Q: What are the target and the starting binder?

A: The target is a protein of a HicB family toxin-antitoxin system from an Actinomycetes bacterium, possibly a single domain: MAKFIVEVYRDGKWWMADIAKLDLLTQARRLADIEHAAREAIAVTLDVDSRDCEIEIRMRPISEIDVDTMRAEIRRVHEAASVLEREATVKSKELTQRLAQAGVPLRDIGTIIGFSHQRAHQLLER

The starting design is a 63-residue minibinder: VSPLARMPKMSPAERADLERMLADMIARGAAEDLIEHAENALESGVRRLYEIIKRLYERWRRQ

Folding the sequences together gives this model.
């Protein structure tokens, strides 16, 4: 299944999609519609089912705003935050387990680490 | 100037053909997205967009 790069850009009130490999151009009023429009244009040109078309959307800058780069940065920061959240859970679980083994009541464990005792219960069950 | 404004425009014959296809799609009840696509191509006037509409229209008529 061939993969096609679909270059998307804003031109006036239009969203434009350029598929250079196939020399195709299509347009839509709404950004949400451009992927479908591009997929249909490719499918009709190659005479295949649109479900067999693999595409990758790449956006040109909009008014010098590099949307793809800024979205990638947001995604990277989000992923890093997720890693740190998982690490904090692991450390909280370890502390909860050791305090419980030392005989500390779950209510007090929750106070120590900043969780409810119900949350501390959940960490011990895992 | 916008890249779309610089693109080759439909000839009068091509425009008439697109208008004919659009009228046929409306009369026969084509899907709203296909009709909108043809209307958008008429508004922008770009030959490359007409070429895609023609292919979509011919596929639709064969179904």
């Amino acid at each position: 299944m061939a993969k096609f790069i679909v270059e998307v850009y804003r031109d006036g009130k239009w969203w434009m999609a350029d598929i250079a490999k196939l020399d195709l151009l299509t347009q839509a009023r709404r950004l949400a519609d451009i992927e479908h429009a591009a997929r249909e244009a490719i499918a009709v040109t190659l005479d295949v089912d649109s479900r067999d078309c693999e595409i990758e959307i790449r956006m040109r800058p909009i008014s010098e705003i590099d949307v793809d780069t800024m979205r990638a940065e947001i995604r990277r920061v989000h992923e890093a935050a997720s890693v740190l959240e998982r690490e904090a859970t692991v450390k909280s679980k370890e502390l909860t387990q050791r305090l419980a083994q030392a005989g500390v009541p779950l209510r007090d464990i929750g106070t120590i680490i900043g969780f409810s005792h119900q949350r501390a219960h959940q960490l011990l069950e895992r | 100037v916008s890249p779309l404004a610089r693109m080759p425009k439909m000839s009068p014959a091509e425009r008439a053909d697109l208008e004919r296809m659009l009228a046929d799609m409306i009369a026969r009840g084509a899907a709203e997205d296909l009709i909108e696509h043809a209307e958008n191509a008429l508004e922008s006037g770009v030959r490359r967009l007409y070429e895609i509409i023609k292919r979509l229209y011919e596929r639709w008529r064969r179904q």

Q: Where do they meet?

A: The target offers a strand surface, including D11, W14, M16 and L25 to Q27, beside a helix bearing E40, A41, V44 and T45. The binder's N-terminal loop and second helix lie mainly against the strands, while its third helix spans strands and helix. All structures and binding effects here are computed predictions, not measurements. Each step changes the parent sequence, meaning the best binder so far.

Q: If I introduce E43→V + L49→N into the binder, does predicted binding go down?

A: Yes, it drops steeply, and no reliable complex emerges. In the parent sequence, E43 on the second helix forms a salt bridge with target K13 and touches W14, while L49 on the third rests against target L25, T26 and Q27. Valine removes a charge and asparagine makes a hydrophobic contact polar; either could be responsible.

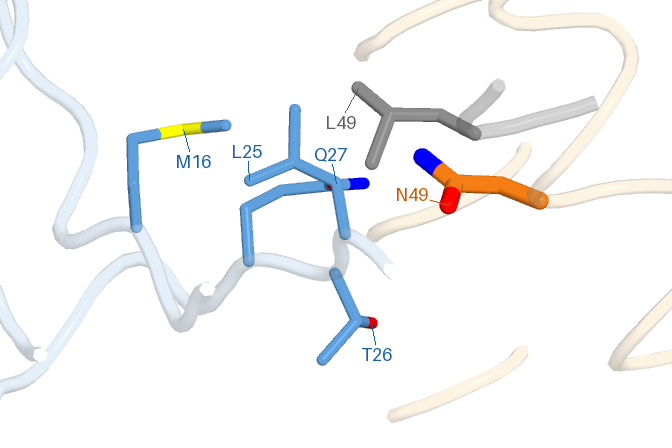
L49→N near target M16, L25, T26 and Q27, with the old side chain gray, the new one orange and target residues blue. These views use one predicted model apiece and draw its polar contacts as dashes; the description keeps to bonds found in a majority of the models.

Q: Suppose someone swaps in L49→M alone. Is that an upgrade for predicted binding?

A: No, more of a wash, so L49 stays. Methionine covers the same target residues, L25, T26 and Q27, suggesting that another hydrophobic side chain of similar size can do this job.

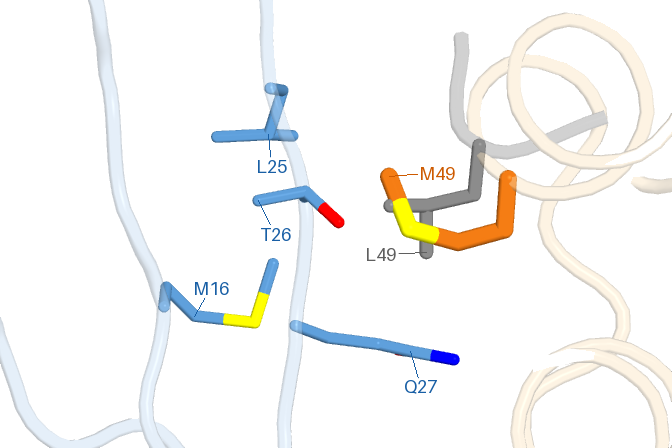
L49→M beside target M16, L25, T26 and Q27.

Q: Identify the impact of D33→K + E43→A on computed binding strength.

A: It decreases. On the binder's second helix, D33 hydrogen-bonds to target H36, which lysine only grazes. Alanine at 43 still touches target W14 but cannot pair with K13. The lost polar contacts may explain the decline, though their shares cannot be separated.

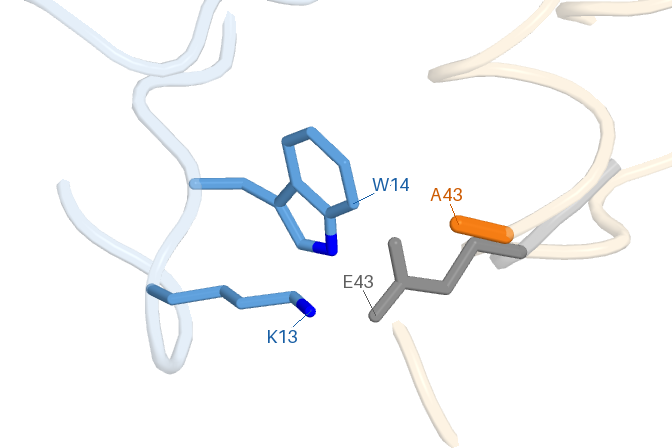
E43→A with target K13 and W14.

Q: Does H37→Q weaken or strengthen the modelled association?

A: It does neither, and H37 remains. This second-helix histidine hydrogen-bonds to target T26, whereas glutamine merely brushes T26 and A37. That bond apparently contributes little in this setting.

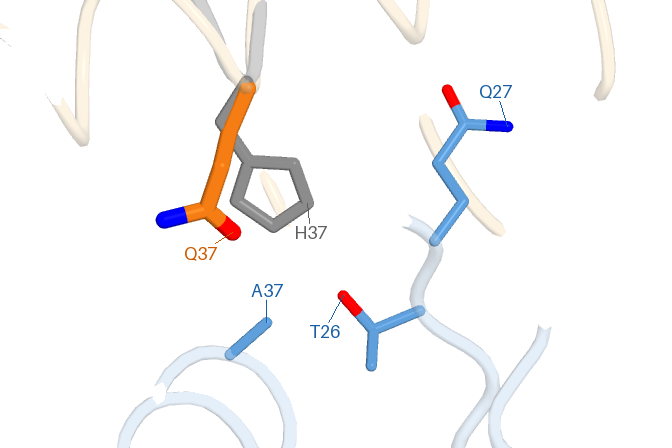
H37→Q near target T26, Q27 and A37.

Q: What consequence does M7→I have for predicted binding?

A: It becomes much weaker, with no dependable placement of the binder. M7, in the N-terminal loop, lies against target L25. Isoleucine is also hydrophobic, but it is shorter and branches near the backbone, so methionine's reach and flexibility may be what count.

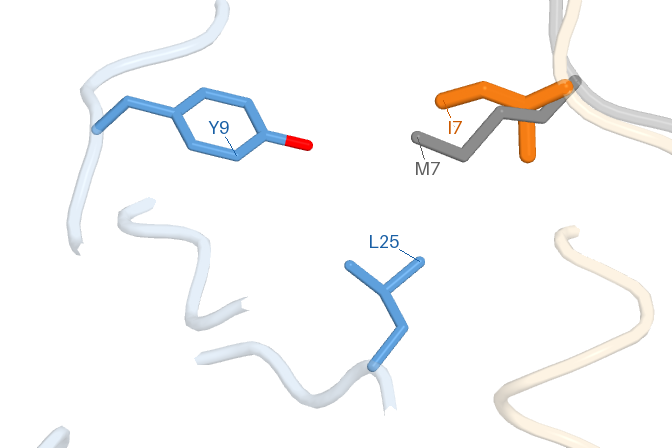
M7→I laid onto the earlier design's pose, with target Y9 and L25.

Q: If I try I52→G, is binding expected to fall?

A: Yes, sharply. I52 on the third helix nestles against target L24 and A41, while glycine holds no lasting contact. The binder's hydrogen bonds to target H36 and T26 also disappear. Removing the side chain probably leaves a cavity, and glycine may loosen the helix.

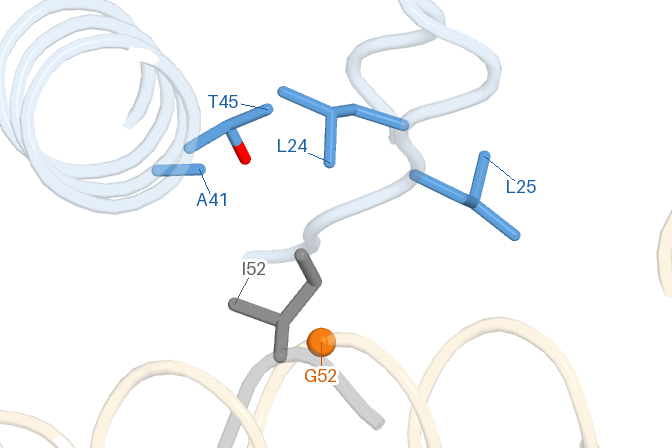
I52→G among target L24, L25, A41 and T45.

Q: Would I52→L be an upgrade in the predictions?

A: Yes, an upgrade, and it enters the parent sequence. Leucine keeps the contact with target A41 and trades L24 for T26, while binder R48 gains a hydrogen bond to the backbone of target D23. The same bulk, branching farther out, seems to fit better between strand and helix.

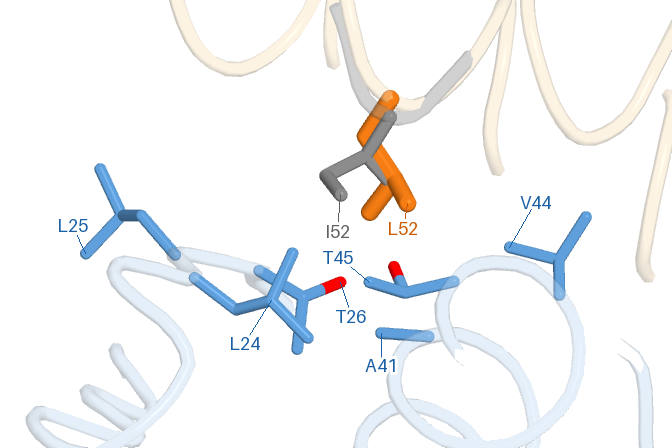
I52→L with target L24, L25, T26, A41, V44 and T45.

Q: What is the impact of H37→Y + E43→R on predicted binding strength?

A: It decreases greatly. Tyrosine lies against target Q27 and makes backbone hydrogen bonds with it, while arginine pairs with target D11 instead of K13. Meanwhile binder L4 loses its backbone bond to D11 and its contact with target W14. The new contacts may come at the loop's expense, but neither change can be blamed alone.

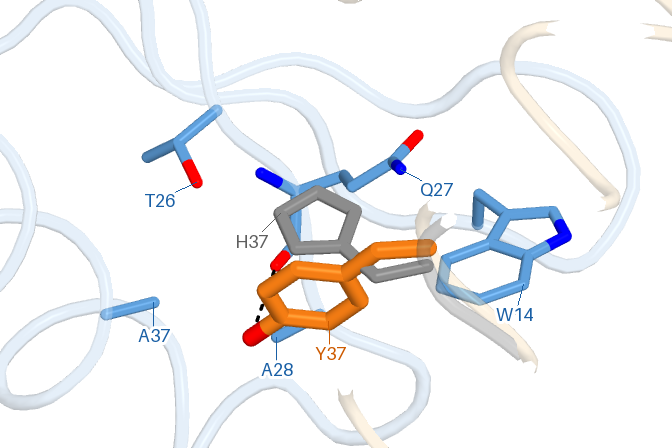
H37→Y, with the old binder laid onto the new pose, near target W14, T26, Q27, A28 and A37.

Q: Does N40→D strengthen or weaken the computed association?

A: It weakens it severely, leaving no trustworthy pose. Binder N40, on the second helix, sits against target W14 and Q27, with a backbone hydrogen bond to Q27. Aspartate has nearly the same shape, so the likely problem is a negative charge partly buried in the interface.

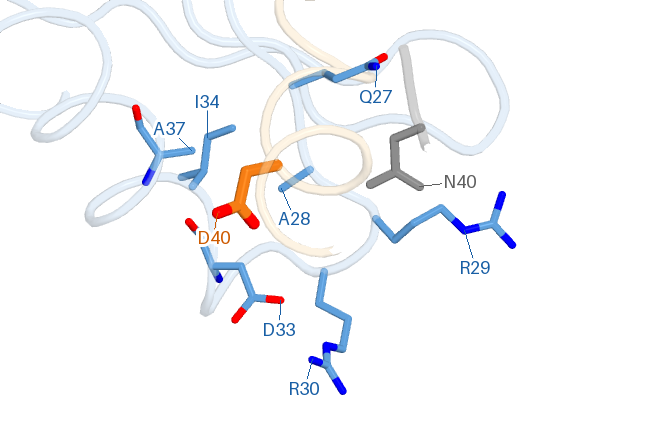
N40→D laid onto the earlier design's pose, with target Q27, A28, R29, R30, D33, I34 and A37.

Q: What does P3→E do to predicted binding?

A: Binding becomes stronger, and the change is carried forward. Proline in the N-terminal loop touches target Y9. Glutamate keeps that contact and adds a backbone hydrogen bond to target D11 and a salt bridge with R60. Unlike proline, it has a backbone NH to donate, though this step alone cannot tell which addition matters.

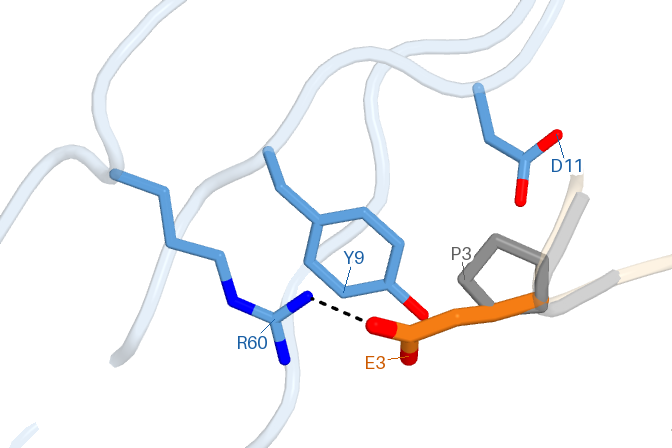
P3→E with target Y9, D11 and R60.

Q: If I introduce M7→P + E36→L, does modelled binding go down?

A: Yes, drastically, and the binder finds no convincing position. Before the changes, M7 touches target L25, and E36 on the second helix pairs with target R30. Proline shortens the side chain and constrains the loop, while leucine cannot form a salt bridge. The result fits the earlier sensitivity at position 7 without isolating it.

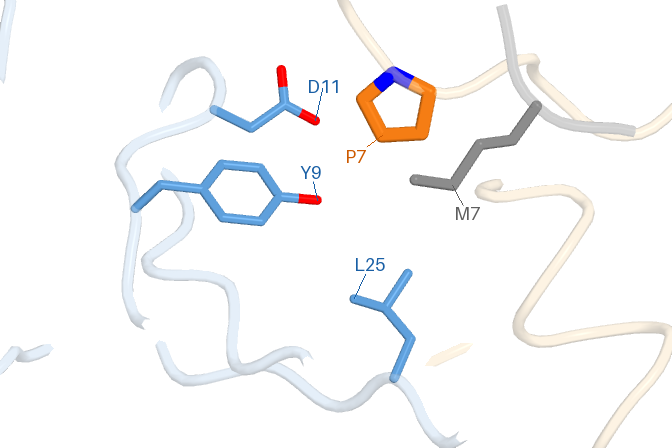
M7→P near target Y9, D11 and L25.

Q: Suppose someone swaps in H37→R + N40→H. Is that a predicted upgrade?

A: Yes, and both join the parent sequence. H37 makes only glancing contact by this point. Arginine lies along target W14 and Q27, hydrogen-bonds to T26, makes backbone bonds with Q27 and forms a salt bridge with target E40. Histidine at binder position 40 keeps the W14 and Q27 contacts, gives up the backbone bond and adds target M16.

Binder E36 also settles against target W14 and R29, while the D33 bond to target H36 and the E43 bridge to target K13 vanish. Broader coverage of the strands plausibly outweighs those losses, with the credit belonging to the pair.

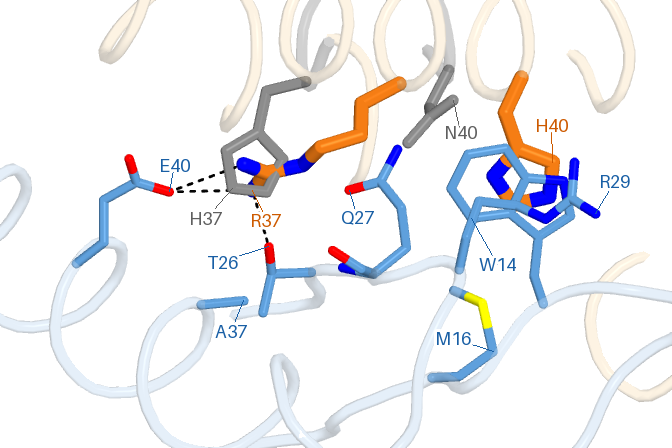
H37→R + N40→H with target W14, M16, T26, Q27, R29, A37 and E40.

Q: Identify the effect of E3→M on expected binding strength.

A: It is essentially unaffected, so E3 stays. Methionine retains the target Y9 contact and the backbone bond to D11. It loses the R60 salt bridge but also removes a negative charge close to target D18. Those effects may cancel, or the earlier gain may come mostly from the backbone bond that proline cannot make.

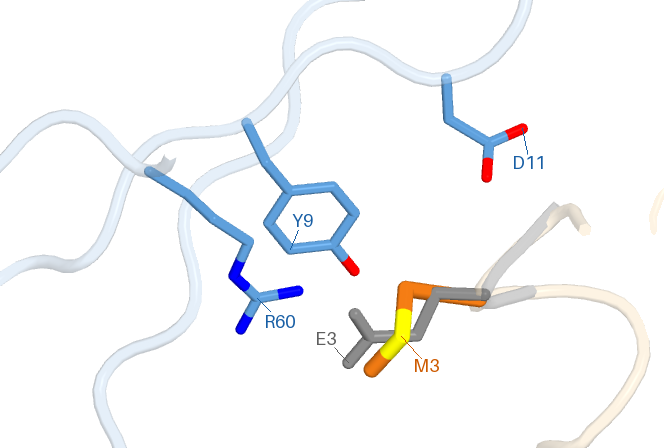
E3→M beside target Y9, D11 and R60.

Q: Does H40→L weaken or strengthen the predicted association?

A: It weakens it greatly. Leucine touches target Q27 and A28 but leaves W14 and M16. Binder R37 also loses target W14, and binder E36 loses target R29. Histidine's flat, polar ring seems to support this cluster in a way that a branched hydrocarbon does not.

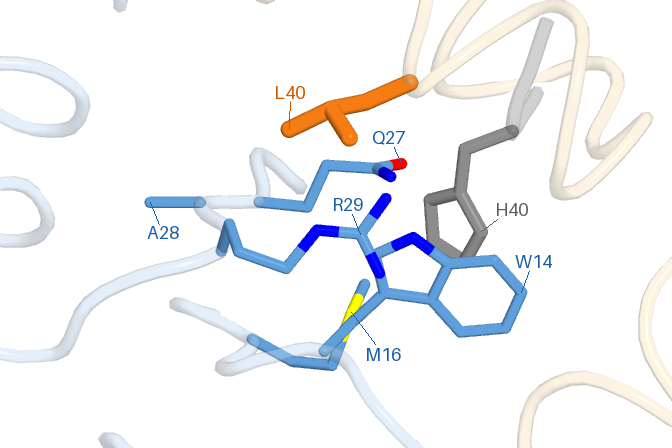
H40→L with target W14, M16, Q27, A28 and R29.

Q: What consequence does L4→Y have for computed binding?

A: It becomes weaker. L4 in the N-terminal loop touches target D11 and M16 and hydrogen-bonds to D11 through its backbone. Tyrosine keeps only the touch on D11, suggesting that its larger ring nudges the loop out of place.

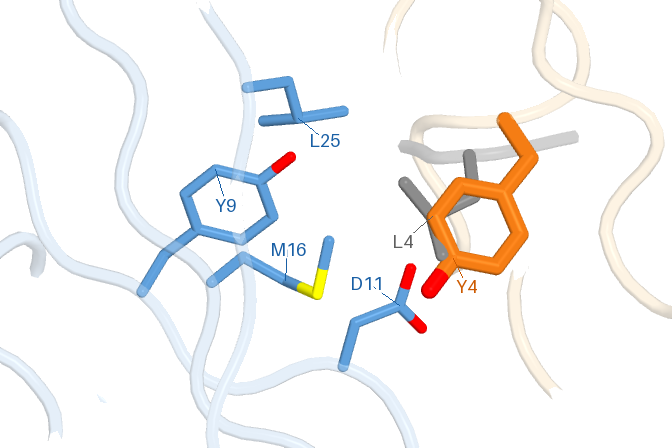
L4→Y near target Y9, D11, M16 and L25.

Q: If I put in L52→Y, does predicted binding go down?

A: Yes, it drops. Tyrosine keeps the contacts with target T26 and A41 and adds hydrogen bonds to target E40 and the A41 backbone. However, binder L56 loses target V44. The ring may be too large, displacing the third helix at a cost the new bonds do not repay.

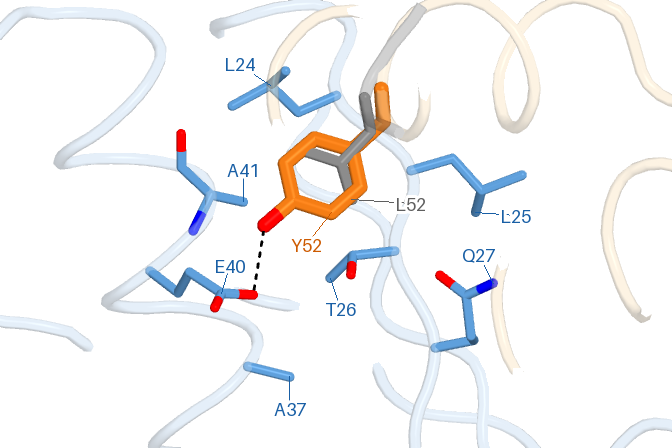
L52→Y among target L24, L25, T26, Q27, A37, E40 and A41.

Q: Would V46→Y be an upgrade for modelled binding?

A: No, a downgrade. V46, in the loop before the third helix, only skims target L25. Tyrosine reaches target M16 and hydrogen-bonds to D11, but binder S2 and E3 lose their own bonds to D11, and E3 leaves target Y9. The tyrosine appears to compete with the N-terminal loop.

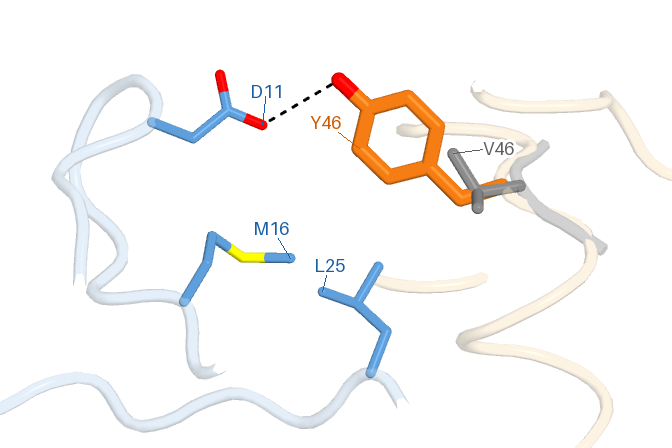
V46→Y with target D11, M16 and L25.

Q: Which design comes out best overall?

A: The one carrying P3→E + H37→R + N40→H + I52→L, which has a confidently modelled interface and is predicted to bind far better than the start: VSELARMPKMSPAERADLERMLADMIARGAAEDLIERAEHALESGVRRLYELIKRLYERWRRQ

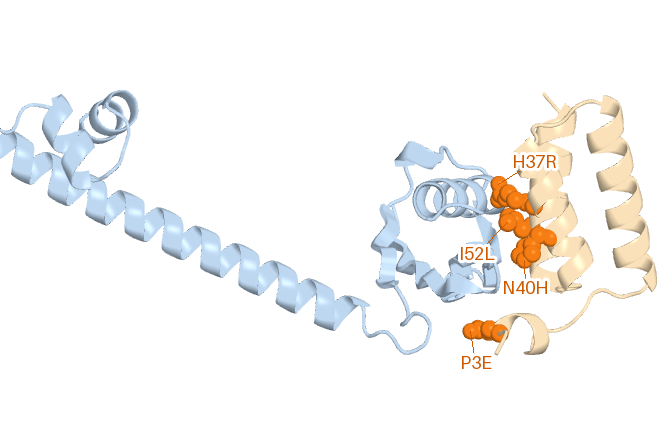
The final complex, with the target pale blue, the binder pale orange and side chains that differ from the start as orange spheres.

Q: What does this target want from a binder?

A: The predictions favor an N-terminal loop that hydrogen-bonds to target D11 through S2 and the backbone at positions 3 and 4. Glutamate or methionine suits position 3, leucine suits 4, and methionine at 7 covers target L25. On the second helix, they favor R37 together with H40, spanning target W14, M16 and Q27, with R37 reaching target E40.

On the third helix, they favor medium-sized hydrophobic side chains: leucine or methionine at 49 and leucine at 52. Binder R48, R55, L56 and R59, never varied here, complete the modelled interface along target D18, D23, E40, V44 and T45.

The predictions disfavor isoleucine at 7, aspartate or leucine at 40, glycine at 52, and tyrosine at 4, 46 or 52. New hydrogen bonds seem a poor trade when they dislodge the contacts around them.